# Side-chain changes in a nanobody designed against cytidine deaminase

Target, cytidine deaminase: MATTDLIELAIETSKQAYVPYSHFPVGAVLVAKDGNIYTGVNIENASYPLTNCGERTAIFKAVSEGQREFSELIVYGQTEKPISPCGACRQVMVEFFEQDLKVTLVAKDKSTVEMTVGELLPYSFTDLN

Starting nanobody (VHH): QVQLQESGGGLVQAGGSLRLSCAASGTDDIVFLMGWYRQAPGKEREFVATIRNRLDPDYADSVKGRFTISRDNAKNTVYLQMNSLKPEDTAVYYCAVLIGFRNPSGTYRRYWGQGTQVTVSS

Folding the sequences together gives this model.
Amino acid sequence: MATTDLIELAIETSKQAYVPYSHFPVGAVLVAKDGNIYTGVNIENASYPLTNCGERTAIFKAVSEGQREFSELIVYGQTEKPISPCGACRQVMVEFFEQDLKVTLVAKDKSTVEMTVGELLPYSFTDLN
Amino acid sequence: QVQLQESGGGLVQAGGSLRLSCAASGTDDIVFLMGWYRQAPGKEREFVATIRNRLDPDYADSVKGRFTISRDNAKNTVYLQMNSLKPEDTAVYYCAVLIGFRNPSGTYRRYWGQGTQVTVSS
């Protein structure tokens, strides 16, 4: 509902993606509980394991600025159905986000699916012992 | 501090018109998006219209053709021209702005106005 301006920001953000290998730009918008908003794009590397997704770029930017509490995440990609985050990004989400944090996934036609972090990664790996 | 001043609400007969305005002050940063949301009693706040600094408008389906959003970038002011008003348009209308900061780049903040009542009588 109140995510329309953030969807527009995610779309505009995606234009800055560094995607010479996949040609698949992703824009992410992360809202911290203090009201600050962080953007991220996917940043690819020829060594693919070094590629950083848009979601993680936004999360790491916010965390590096001292943020620890978040209210929502928006992810945009030029997909037919709302974009699906990769498993690594879902694992990073559970490290920093409450299970009930809302994630809005946006397709190229601006259609959306809203899921919680817990729905994206059920029974997650959060404790090493 | 960023301040939003809303005006233009009130009581109007069905079929009538109102023009809302919202001026953003207290910032030298780029106002990326300006827009309007509304909330009727007992309902969730809903999107009405937005306009980017490049003046590309977007509208909710329920208001397309009746409402027109515009902005004056020199005054950091957004306007909502509401024509052919219906009783279902009755709500508190909230101005919202999204401001982008230059350092660090890629950081934004949303600000909300206090709201202005629009009442459309039949």
């Amino acid at each position: 509902m109140a995510t329309t301006d953030l969807i527009e920001l995610a779309i505009e953000t995606s234009k800055q993606a560094y995607v010479p290998y996949s040609h698949f730009p992703v824009g992410a918008v992360l809202v911290a509980k203090d009201g600050n908003i962080y953007t991220g794009v996917n940043i690819e590397n020829a060594s693919y394991p070094l590629t950083n997704c848009g979601e993680r770029t936004a999360i790491f930017k916010a965390v590096s600025e001292g943020q620890r509490e978040f209210s929502e995440l928006i992810v945009y990609g030029q997909t037919e159905k709302p974009i699906s985050p990769c498993g690594a990004c879902r694992q990073v989400m559970v490290e920093f986000f409450e299970q009930d944090l809302k994630v809005t996934l946006v397709a190229k036609d601006k259609s959306t699916v809203e899921m919680t972090v817990g729905e994206l990664l059920p029974y997650s790996f959060t404790d090493l012992n | 501090q960023v301040q939003l001043q809303e005006s233009g609400g009130g009581l109007v007969q069905a079929g009538g018109s109102l023009r809302l305005s919202c001026a953003a002050s207290g910032t030298d940063d780029i106002v990326f998006l300006m827009g309007w949301y509304r909330q009727a009693p007992g309902k969730e706040r809903e999107f009405v219209a937005t306009i980017r600094n490049r003046l590309d408008p977007d509208y909710a389906d329920s208001v397309k053709g009746r409402f027109t959003i515009s902005r004056d970038n020199a005054k950091n002011t957004v306007y909502l021209q509401m024509n052919s008003l219906k009783p279902e348009d009755t709500a508190v209308y909230y101005c919202a702005v999204l401001i982008g900061f230059r350092n660090p780049s890629g950081t934004y903040r949303r600000y909300w106005g206090q709201g202005t009542q629009v009442t459309v009588s039949s």

The site comprised the target's N-terminal helix (T4 to K15, including the acidic D5, E8 and E12), a neighbouring strand (G35 to T39), and the helical residues K61 and E65. The binder's CDR1 and CDR2 faced the N-terminal helix, while CDR3 reached both that helix and the strand. Residues are numbered sequentially along each chain, not by an antibody scheme. All structures and effects on binding came from computation, not experiment.

## The CDR loops along the N-terminal helix

The first variant, F32M with R110L, was predicted to impair binding severely. Binder F32 had rested against target L9 and E12, while R110 had formed a salt bridge with target D5, hydrogen-bonded to the A2 backbone and lain against L6. Leucine can supply neither polar interaction, but the variant could not be placed reliably, and the two effects were not separable.

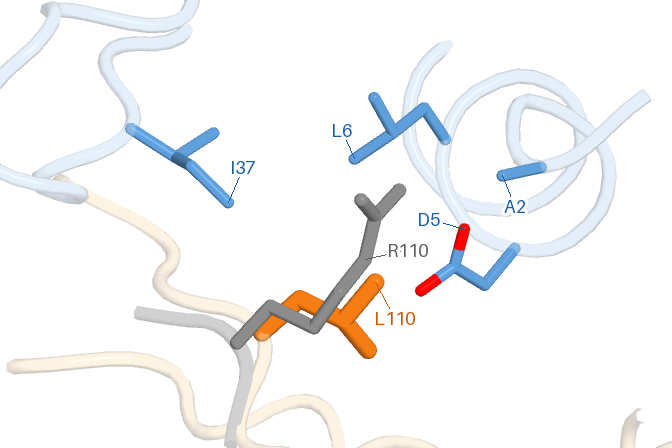
R110L, with the variant laid onto the earlier pose, showing the old side chain in gray, the new in orange and target A2, D5, L6 and I37 in blue. In every panel, a dashed line is a polar contact in that particular model; the description keeps to bonds found in a majority of the models.

L33T left predicted binding about the same, and the starting design was kept. The leucine had lain against target D5 and E8, whereas the smaller threonine only grazed D5. Binder R54 also lost its salt bridge to target E12, along with its proximity to the like-charged K15.

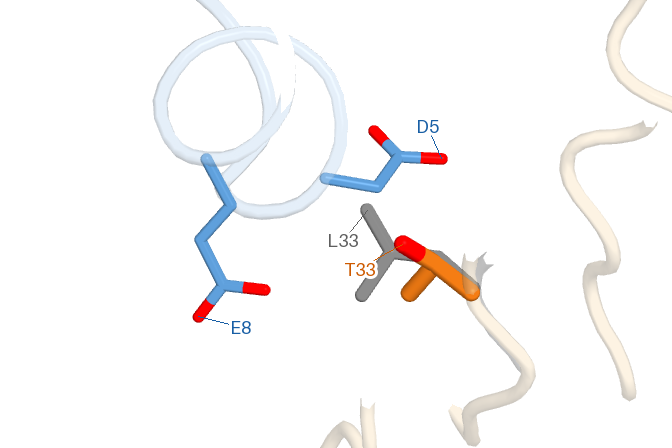
L33T beside target D5 and E8.

Combining L33F, R54I and G106E also made little difference to predicted binding and was not retained. The phenylalanine added target T4 to the contacts at position 33, but I54 lost the E12 salt bridge, and E106 lacked the glycine's hydrogen bonds to target T39. Binder R52 switched from target E12 to E8, and S105 hydrogen-bonded to target E65, so gains may have offset losses.

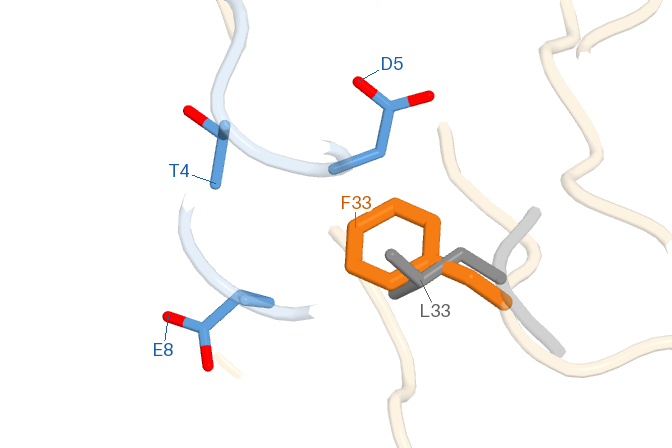
L33F beside target T4, D5 and E8.

A variant carrying R54K, D58V and R110Q was far less likely to bind, by the model. It had no dependable placement on the target. The three original residues had formed salt bridges with target E12, K110 and D5, respectively, and only the lysine preserved a charge. No single change could be held responsible.

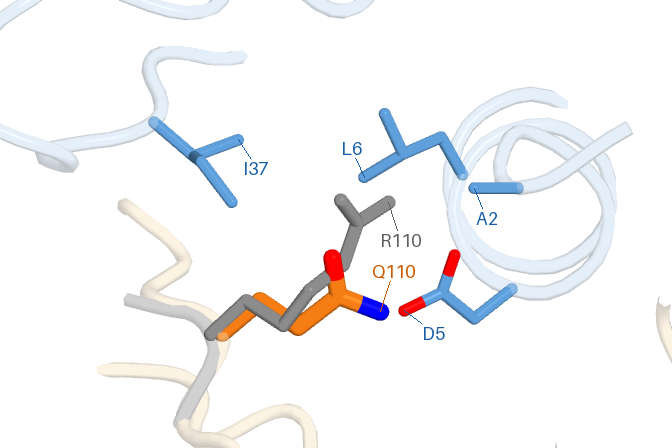
R110Q, with the variant laid onto the earlier pose, near target A2, D5, L6 and I37.

## CDR3 and CDR2 around target D5 and E8

Together, A96L and S105A were predicted to improve binding, and this variant became the best design so far. Binder A96 had made no lasting contact, whereas the longer leucine reached target D5. Position 105 only brushed target K61 with either side chain. Binder framework residue Y37 also gained a hydrogen bond to the target T4 backbone, and R110 gained contact with target I37.

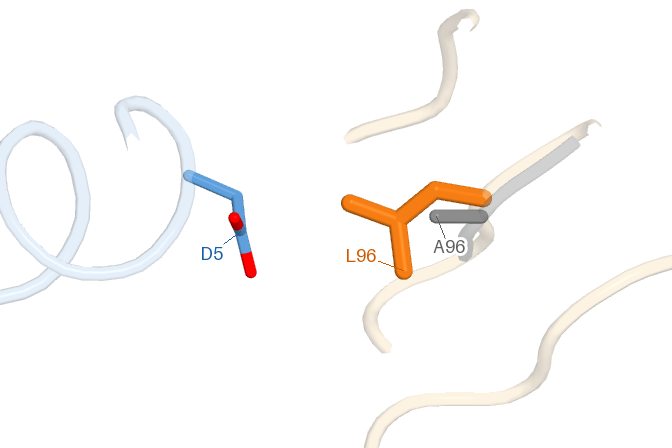
A96L beside target D5.

With R52Q and L96D, the nanobody was predicted to bind more weakly. Binder R52, by then paired with target E8, gave way to a neutral hydrogen-bonding partner, while D96 placed a carboxylate close to that of target D5. Both changes made the binder more negative opposite an acidic helix, a plausible cause of the loss.

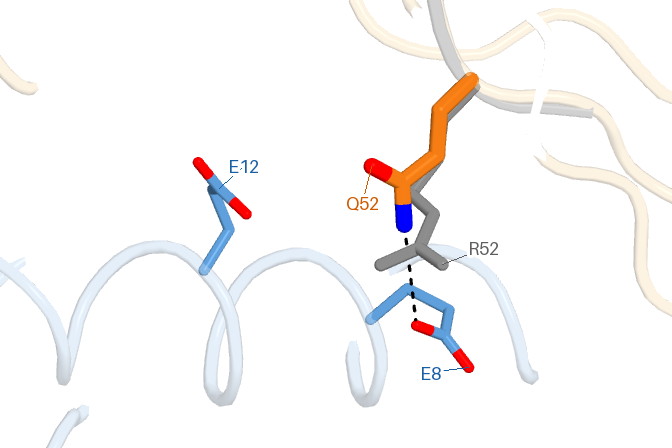
R52Q beside target E8 and E12.

The reversion A105S had essentially no effect on predicted binding, and alanine was kept. Either residue made only marginal contact with target K61. Because this variant differed from the start by A96L alone, it pointed to the leucine as the source of the earlier gain.

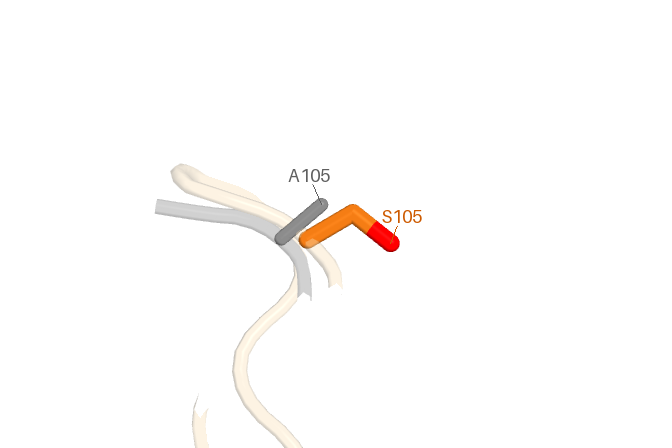
A105S, with no target residue near enough to be drawn.

R110W was predicted to impair binding greatly. In the best design so far, the arginine bridged to target D5, hydrogen-bonded to T3 and lay against L6 and I37. Tryptophan offers a broad nonpolar surface but no charge, and the model found no convincing arrangement for the complex.

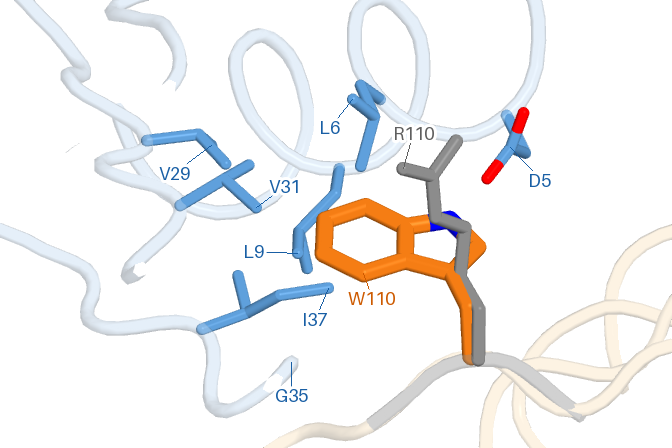
R110W, with the variant laid onto the earlier pose, among target residues including D5, L6, L9 and I37.

The R110I variant was likewise much less likely to bind, by the model, and its position on the target was uncertain. Isoleucine might have suited target L6 and I37, but it could not engage D5 or T3 through polar bonds. Hydrophobicity alone appeared insufficient here.

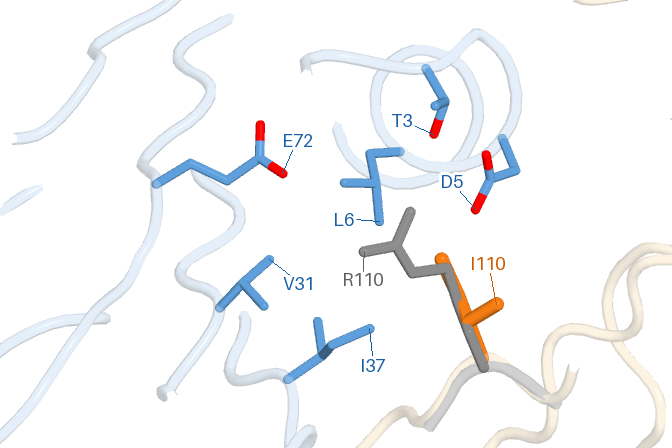
R110I, with the variant laid onto the earlier pose, near target residues including T3, D5, L6 and I37.

D58N was predicted to tighten binding and was carried forward. The binder's aspartate had paired with target K110 but also sat near target E8. Asparagine gave up the salt bridge and hydrogen-bonded to E8 instead, suggesting that relief of repulsion outweighed the lost ion pair.

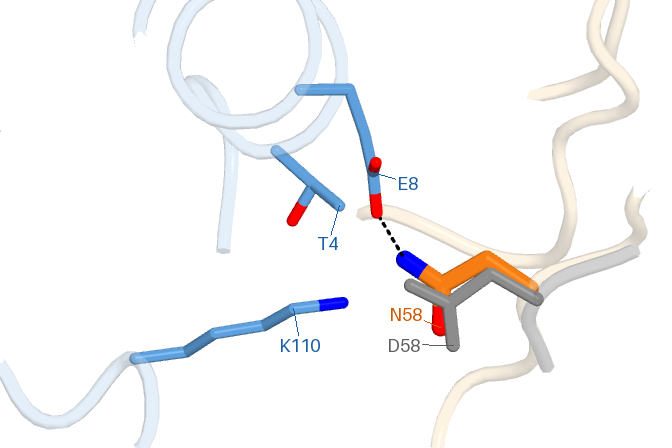
D58N near target T4, E8 and K110.

## CDR1, CDR3 and the helix–strand surface

L33R made the nanobody far less likely to bind, by the model. The leucine had contacted target D5 and E8, which might seem good partners for arginine, yet no reliable complex emerged. Threonine and, in combination, phenylalanine had been tolerated here, and the contacts did not explain the difference.

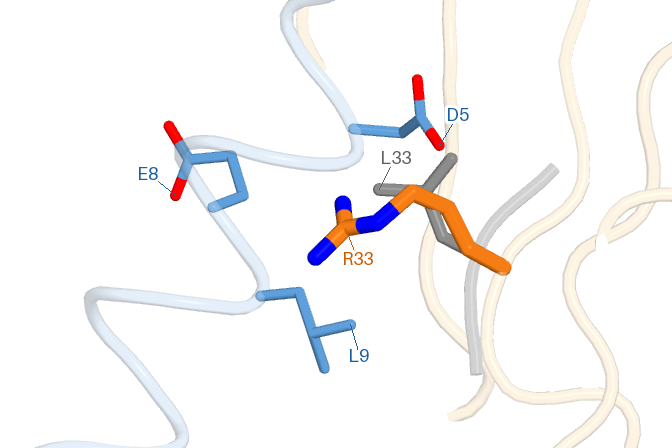
L33R near target D5, E8 and L9.

The combination of F32Y, L98Y and G100Q was predicted to bind more tightly and became the best design so far. Binder L98 had touched target L9; the tyrosine instead lay against D5 and I37 and hydrogen-bonded to D5, a suitable use of a ring bearing a hydroxyl. Y32 kept contact with target L9 but not E12, and Q100 made no persistent contact. Elsewhere, binder P104 and A105 engaged target E65 and K61, respectively, while L33 lost its contacts. Y98 offered the most evident explanation, although it was not tested alone.

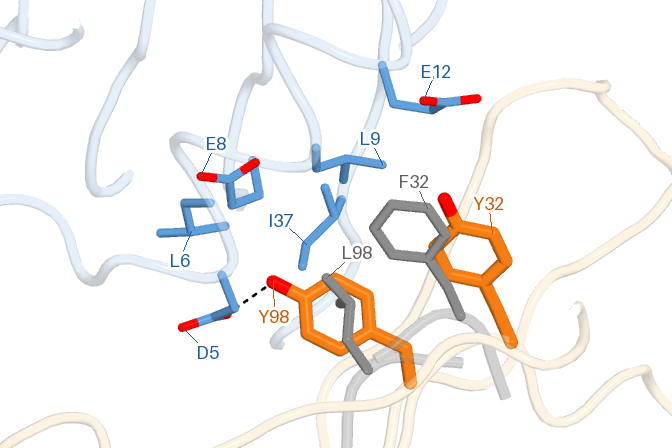
L98Y and F32Y with target D5, L6, E8, L9, E12 and I37.

F101H was predicted to weaken binding. Both rings made only glancing contact with target N36, but binder R109 lost its hydrogen bond to that residue. The phenylalanine may therefore have helped indirectly, by supporting the shape of CDR3.

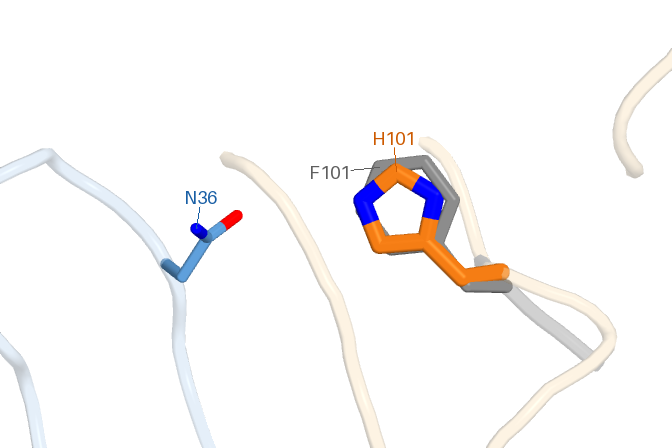
F101H beside target N36.

Introducing Y32S and Y98N caused a large predicted loss of binding. S32 no longer reached target L9, and N98 only skimmed L9 and I37, without the hydrogen bond to D5. Binder G106 also lost its backbone pairing with target T39. New hydrogen bonds to target E8 apparently could not compensate for removing both rings.

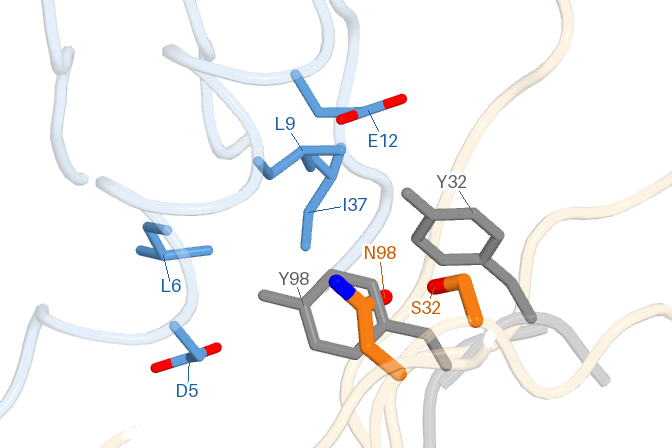
Y98N and Y32S with target D5, L6, L9, E12 and I37.

The variant with Y32R, F101P and P104A was predicted to bind far more weakly. None of the new residues held a steady contact, whereas their predecessors had touched target L9, N36 (marginally) and E65, respectively. The nanobody shifted, and its Y37 lost hydrogen bonds to the target T4 and D5 backbone. Moving a proline may have reshaped CDR3, but the individual effects were unresolved.

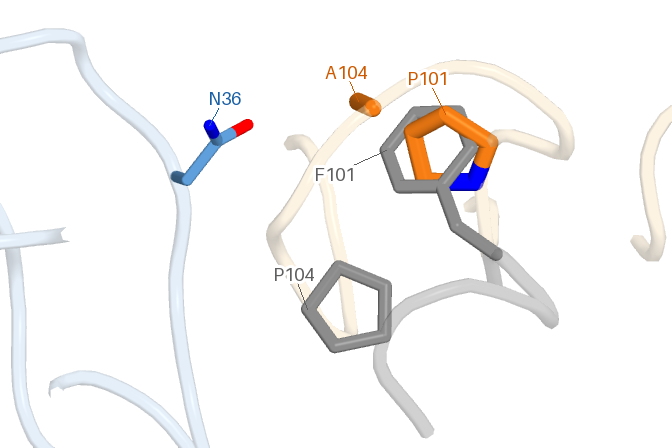
P104A and F101P near target N36, with the old binder laid onto the new pose.

Predicted binding was about unchanged by Y108F, and tyrosine was kept. Phenylalanine preserved the contacts with target L9, I37 and T39 and the backbone pairing with I37, suggesting that the hydroxyl was dispensable. Binder G106 lost its hydrogen bonds to target T39, while N103 gained one to target E65.

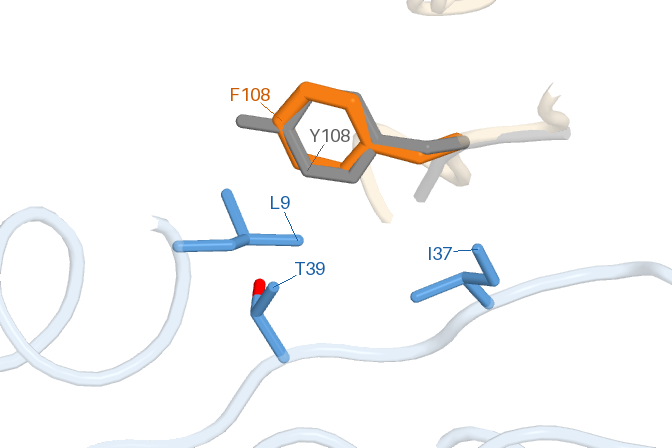
Y108F against target L9, I37 and T39.

R110S was predicted to impair binding sharply. The short serine lost the arginine's contacts with target T3, D5 and L6, and met G35 and N36 in a shifted complex. Binder Y37 also lost its hold on the start of the target helix, consistent with the arginine anchoring this end of the interface.

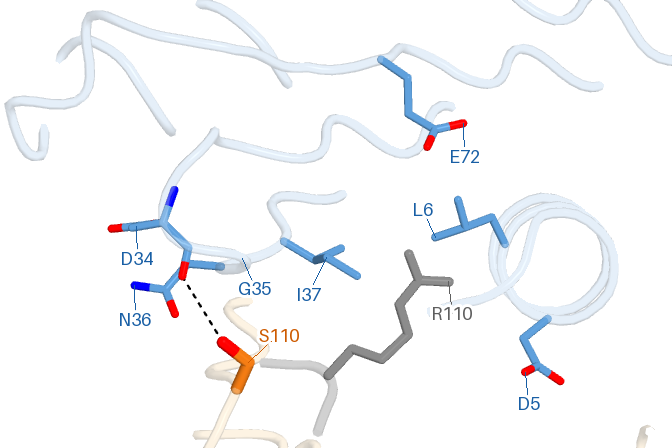
R110S among target residues including D5, L6, G35 and N36.

## The resulting interface

The best design overall carried F32Y, D58N, A96L, L98Y, G100Q and S105A. It was predicted to bind far more tightly than the start, with a confidently modelled interface.

Final nanobody: QVQLQESGGGLVQAGGSLRLSCAASGTDDIVYLMGWYRQAPGKEREFVATIRNRLDPNYADSVKGRFTISRDNAKNTVYLQMNSLKPEDTAVYYCLVYIQFRNPAGTYRRYWGQGTQVTVSS

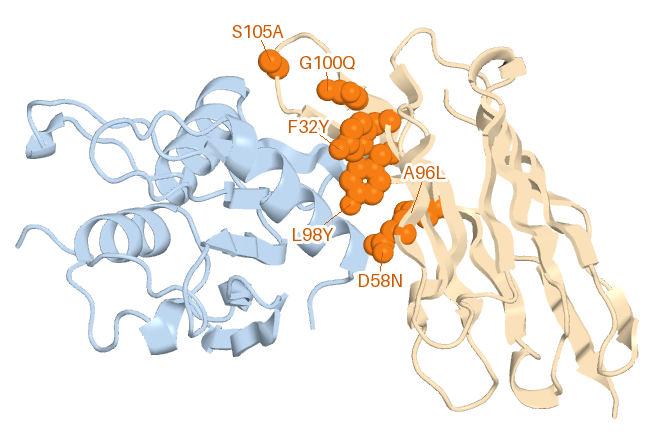
The whole final complex, with the target in pale blue, the binder in pale orange and side chains that differ from the start as orange spheres.

The predictions favored a binder that surrounded target D5, with arginine at position 110 for the salt bridge, leucine at 96 for packing, and tyrosines at 37 and 98 for hydrogen bonds. The best design also placed aromatic rings at 32 and 108 against target L9, and paired the backbone of 106 and 108 with the target strand. Opposite target E8, neutral asparagine at 58 was preferred to aspartate. Binder R52 and R54 met target E12, although the R54 bridge appeared dispensable, and position 105 accepted alanine or serine.

The predictions argued against replacing binder R110, adding negative charge opposite the acidic helix, or shrinking residues 32 and 98 together. Histidine at 101 was also disfavored, as was arginine at 33, so positive charge near the target's acids was not sufficient in itself.